# Mutating a minibinder against a Bacillus cereus group SH3b domain-containing protein

The target was an SH3b domain-containing protein from the Bacillus cereus group, possibly just one domain of it: MLKRKMSVFVLSFLTLAATFFPSGHAAFADGPGYYTVMSNGEYVNMRSGPSTRYGIMLAYKPGSFLYVDCYKHGAYITGYYGTSNIWNHVYDPNLNTYGYISDTYMYTGSSSPVVPMCHSDR

The starting design was a helical minibinder of 65 residues: MKLTADELIEAQEKLIKIKKEKGLETERDEILLKNVKKDKNFFIDLESLIKLTRKFIKYYEKQKQ

The site combined the target's strand residues Y35, T36, G63 and F65 with loops carrying M38, Y80, Y81 and the stretch from D103 to S111. Helix 3 of the binder lay across the strands, helix 2 met the loop tyrosines, and helix 1 supplied hydrogen bonds. All structures and binding effects described here were computed rather than measured.

Each trial mutated the best design so far, called the reference.

## Trial 1: S48N

The S48N variant was predicted to bind the target better than the starting design. On binder helix 3, serine had packed against target F65, and asparagine did the same, while binder F43 picked up target P62. The longer amide may have fitted this edge of the site better, though its own contacts did not explain the gain. S48N was carried forward.

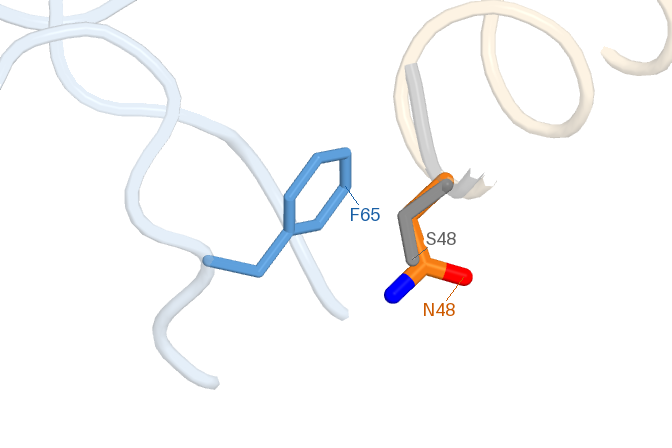
S48N beside target F65, with the old side chain in gray, the new one in orange and the target in blue. In every panel, a dashed line is a polar contact in that particular model; the text goes by what most predictions agree on, which may be fewer bonds.

## Trial 2: R28H/L46Y

R28H/L46Y was a computed regression from the reference. On binder helix 2, R28 had formed a salt bridge with target D103, hydrogen-bonded to the target backbone and lain against Y81, Y107 and S111. Binder L46, on helix 3, had no stable contact. The variant could not be placed reliably. Losing the arginine seemed the likelier cause, but the pair did not separate the effects, and it was dropped.

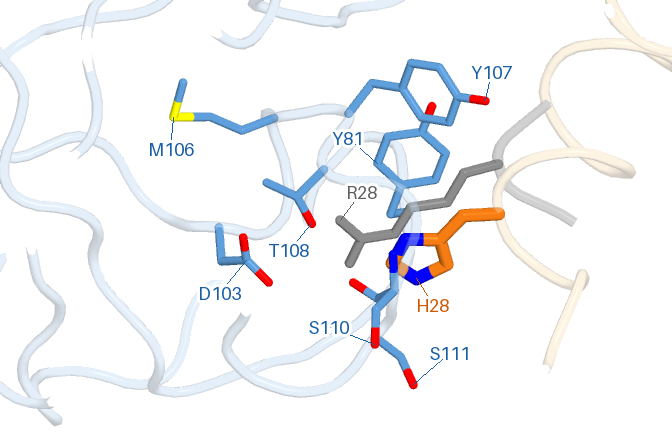
R28H among target residues including Y81, D103 and Y107.

## Trial 3: K22M/L49F

The K22M/L49F variant was expected to lose a great deal of affinity. Binder K22, on helix 1, had made no lasting contact, whereas L49, on helix 3, had rested on target T36 and F65. No dependable pose emerged. A rigid phenyl ring may have been too bulky against the strands, although K22M could also have contributed. The reference stayed at S48N.

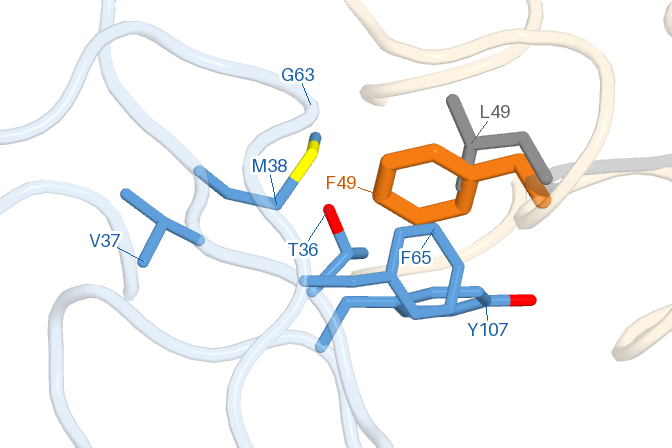
L49F overlaid on the earlier pose, near target T36, M38 and F65.

## Trial 4: L46Y/L49V

The L46Y/L49V variant was modelled as a better binder than the reference. Binder position 46 still had no steady partner. V49 kept target T36 but gave up F65, and the binder shifted. Its N48 now hydrogen-bonded to the backbone of target G63, its L52 reached target T36, and its E25 met target S110. Binder F42 and I44 left target P62 and G63, respectively.

The shorter valine plausibly let helix 3 settle differently on the strands, but neither mutation was tested alone. Both were carried forward.

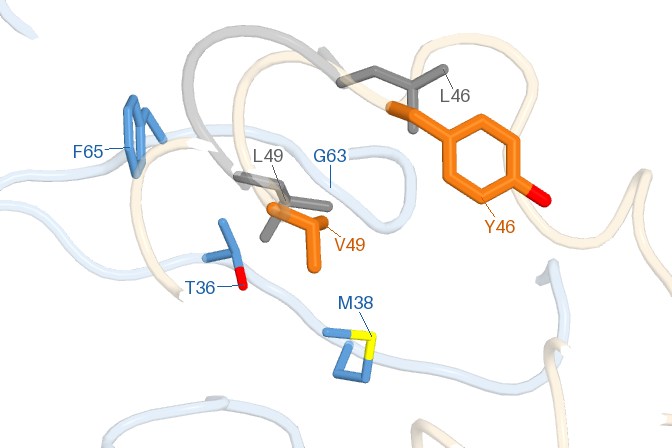
L46Y/L49V with target T36, M38, G63 and F65.

## Trial 5: F43M

F43M was a predicted improvement on the reference. In the binder loop before helix 3, phenylalanine had touched target M38, P62 and G63, and methionine kept M38 and P62. Binder F42 and V49 also closed onto target M38, and binder N35 added packing against target Y80. In exchange, binder E25 lost target S110, and binder R28 lost target M106 and Y107.

A flexible, unbranched side chain may have allowed its neighbours to gather around the target methionine. The reference became F43M/L46Y/S48N/L49V.

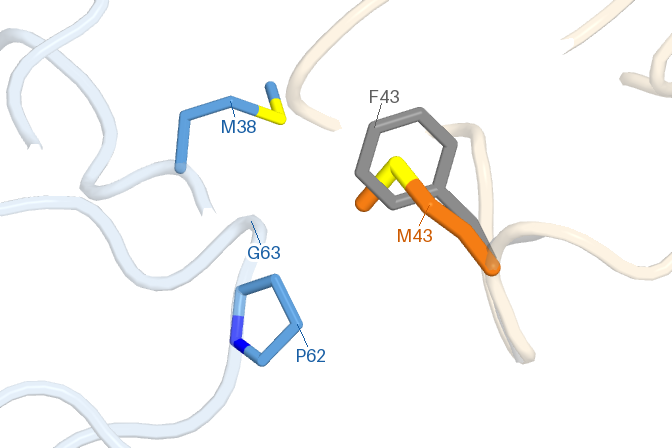
F43M beside target M38, P62 and G63.

## Trial 6: Q12I/R28H

The Q12I/R28H variant was computed to lose affinity heavily. Binder Q12, on helix 1, had hydrogen-bonded to target Y107, which an isoleucine side chain cannot do, and I12 found no stable contact. Binder H28 still lay against target Y81 and S111 and bonded to the S110 backbone, but no longer engaged D103. The hydrogen bond from binder T53 to target Y107 also disappeared, though binder D29 gained one. Polar contacts had been disturbed in separate places, and the pair was discarded.

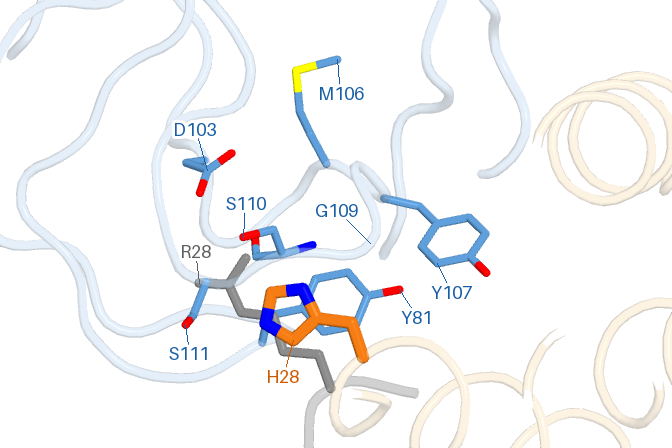
R28H with target residues including Y81, D103, S110 and S111.

## Trial 7: R28H

R28H alone gave a worse predicted binder than the reference. Histidine packed against target Y81, Y107 and S111, but the salt bridge to D103 and the backbone hydrogen bonds were gone. Being shorter and mostly neutral, it probably could not replace arginine's reach and charge. The setback was smaller than with Q12I/R28H, suggesting that binder Q12 mattered too, at least alongside histidine. R28 was retained.

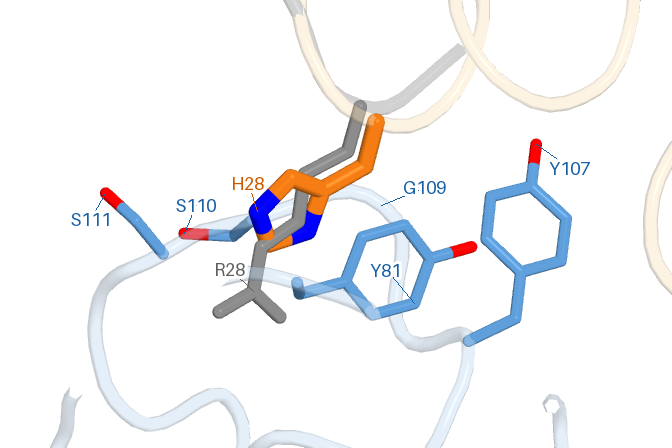
R28H near target Y81, Y107 and S111, with the old binder overlaid on the new pose.

## Trial 8: R28H/D29N

R28H/D29N was a large regression in modelled binding, and the variant had no trustworthy pose. These neighbours on binder helix 2 had played different parts: R28 held target D103, while D29 only grazed target Y107. Yet the pair fared worse than R28H alone, implying that the aspartate did more than its light contact suggested. Neither mutation was kept.

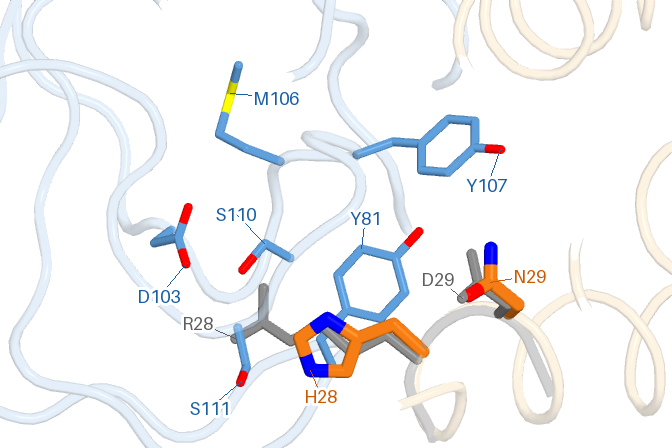
R28H/D29N overlaid on the earlier pose, near target Y81, D103 and Y107.

## Trial 9: D29N

The D29N variant was predicted to lose much of its affinity. Asparagine brushed target Y107 just as aspartate had, while binder F42 lost target Y80 and binder L52 lost target T36. The contacts at position 29 did not explain so large an effect. Because the side chains are nearly the same size, the negative charge or its hydrogen-bond accepting ability may have mattered. D29 stayed.

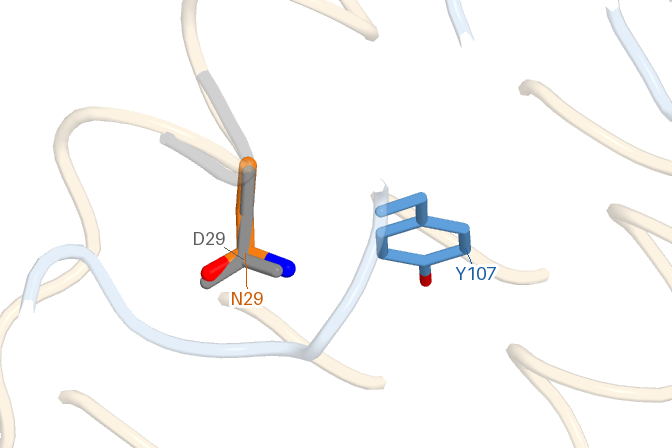
D29N beside target Y107.

## Trial 10: F56L

The F56L variant was computed to be a far worse binder than the reference. On binder helix 3, F56 had spanned target A29, Y35, Y107, T108 and G109. With leucine, the complex could not be modelled with confidence. Leucine is hydrophobic but lacks the broad, flat face that probably let the ring bridge these segments. The mutation was rejected.

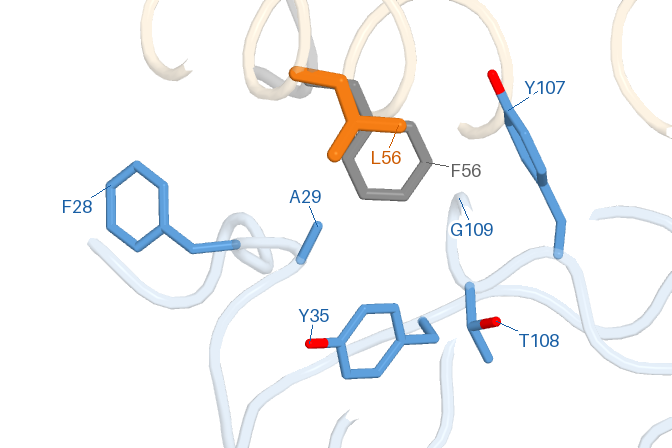
F56L overlaid on the earlier pose, near target A29, Y35 and Y107.

## Trial 11: R28Y

R28Y was a steep predicted step down from the reference, with no reliable placement of the binder. Tyrosine could in principle stack against target Y81, but it offers no positive charge to target D103. As with histidine, a ring appeared to be a poor substitute for the guanidinium group, and arginine remained.

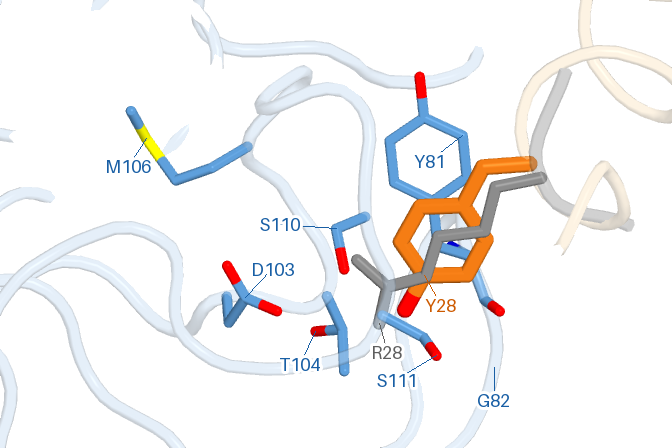
R28Y overlaid on the earlier pose, near target Y81, D103 and S111.

## Trial 12: E25D

The E25D variant was expected to keep roughly the affinity of the reference. In the binder loop before helix 2, E25 had hydrogen-bonded to both the side chain and the backbone of target S111. The shorter aspartate scarcely reached that serine. Those bonds apparently contributed little net benefit, perhaps because water competes well for them. With nothing gained, the reference kept E25.

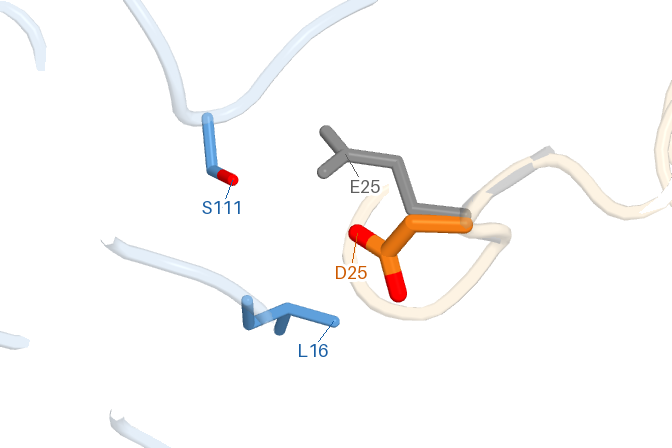
E25D with target L16 and S111.

## Trial 13: E25N/R28H

The E25N/R28H variant was modelled as a much poorer binder than the reference, and its pose was uncertain. The mutations altered the binder's partners for target S111 and D103 together. Since the loss exceeded that of R28H alone, and E25D had been tolerated, charge at binder position 25 may have mattered more than length. E25N was never isolated, so that reading remained tentative. The pair was set aside.

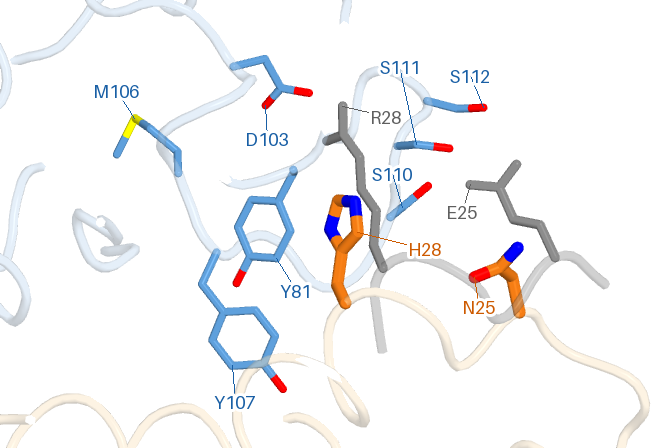
E25N/R28H with target residues including Y81, D103 and S111.

## Trial 14: L52I

L52I was a severe regression in predicted binding. From binder helix 3, L52 had nestled among target Y35, T36, F65 and Y107, and the variant yielded no convincing pose. Isoleucine has the same volume but branches nearer the backbone, so this largely aromatic patch probably selected for shape as well as hydrophobicity. Leucine was kept.

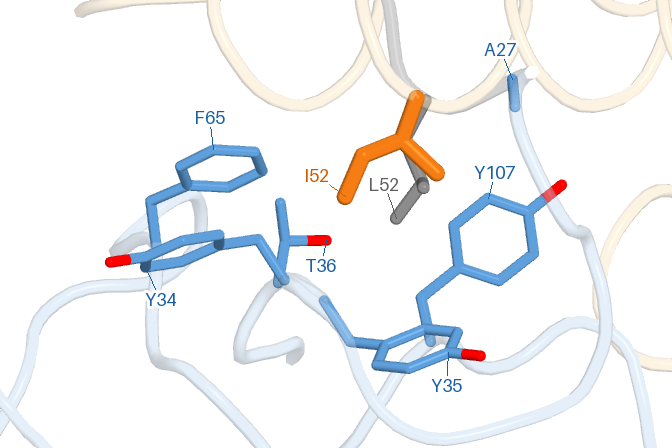
L52I among target residues including Y35, T36, F65 and Y107.

## Trial 15: F56M

The F56M variant was computed to suffer a large loss of affinity. Methionine still reached target Y107, T108 and G109 and added F28, but lost A29 and Y35. Elsewhere, the binder's packing on target Y80 and P62 thinned, and new hydrogen bonds from binder R28 and D29 did not compensate. Together with F56L, this pointed to a need for the aromatic ring, and F56 stayed.

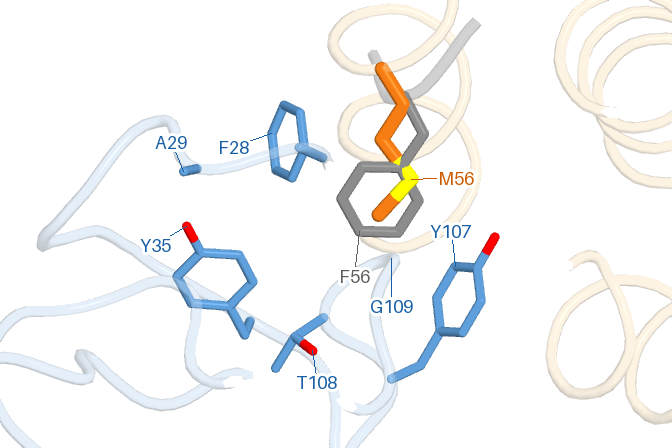
F56M with target residues including F28, A29, Y35 and Y107.

## Trial 16: T53L

The T53L variant was predicted to bind far less well than the reference. On binder helix 3, T53 had hydrogen-bonded to target Y107, whereas leucine could only pack against it. Binder L32 also lost that tyrosine, and binder F42 lost target M38. The larger, nonpolar side chain probably deprived the tyrosine of a polar partner while disturbing nearby packing. It was not adopted.

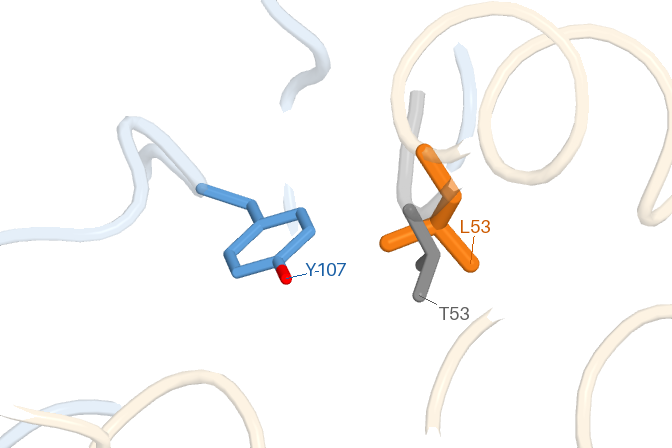
T53L beside target Y107.

## Trial 17: E47D/V49F

E47D/V49F was a major computed regression. Binder position 47, on helix 3, had no steady contact with either side chain. F49 kept valine's contacts with target T36, M38 and Y107 and added G63, but binder F42 came off target M38 and binder N35 stopped packing on target Y80. As in trial 3, bulk at position 49 was the likelier culprit, though phenylalanine came with another mutation each time. The reference was unchanged.

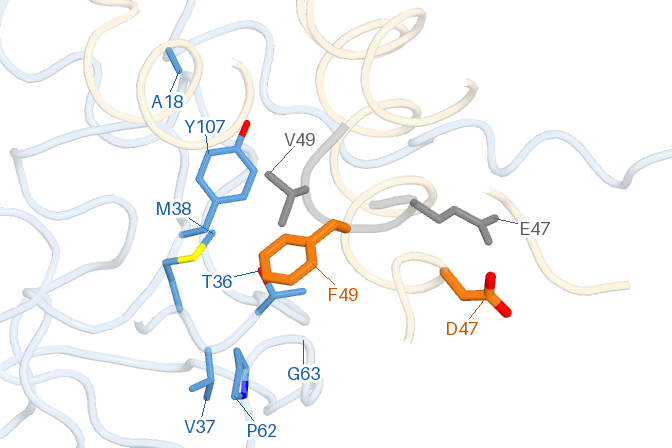
E47D/V49F with target residues including T36, M38, G63 and Y107.

## The final design and what the target favored

The best design was F43M/L46Y/S48N/L49V, reached in trial 5. It was predicted to bind far better than the start, through a confidently modelled interface.

Its sequence was: MKLTADELIEAQEKLIKIKKEKGLETERDEILLKNVKKDKNFMIDYENVIKLTRKFIKYYEKQKQ

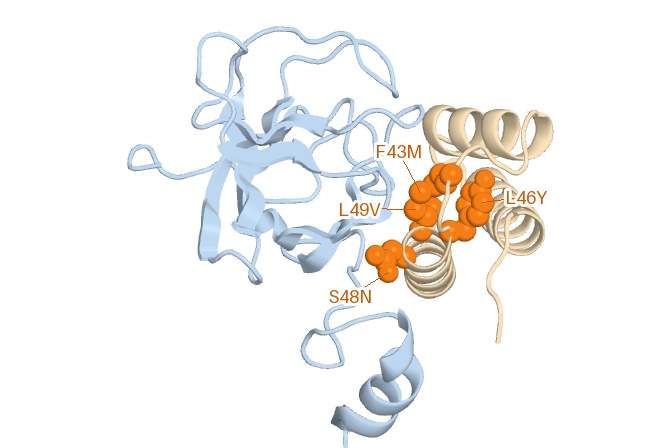
The final complex, with the target in pale blue, the binder in pale orange and the mutated side chains as orange spheres.

The predictions favored a closely fitted hydrophobic face on binder helix 3: an aromatic F56 against target Y35 and Y107, leucine at 52 between those tyrosines and target F65, and probably a compact side chain such as valine at 49. Beside this face, they preferred flexible methionine at binder position 43, next to target M38 and P62, and asparagine at 48, next to target G63 and F65. Binder I31, L32, N35 and F42 covered target M38 and the loop tyrosines, but were never varied, and binder Y46 had no demonstrated role of its own.

Among polar residues, the predictions favored a long, positive R28 reaching target D103, hydrogen-bonding partners for target Y107 at binder position 53 and probably 12, and aspartate at 29. Binder position 25 accepted either acidic side chain. They disfavored histidine or tyrosine at 28, asparagine at 29, isoleucine at 52, leucine at 53, loss of the ring at 56 and, less certainly, phenylalanine at 49.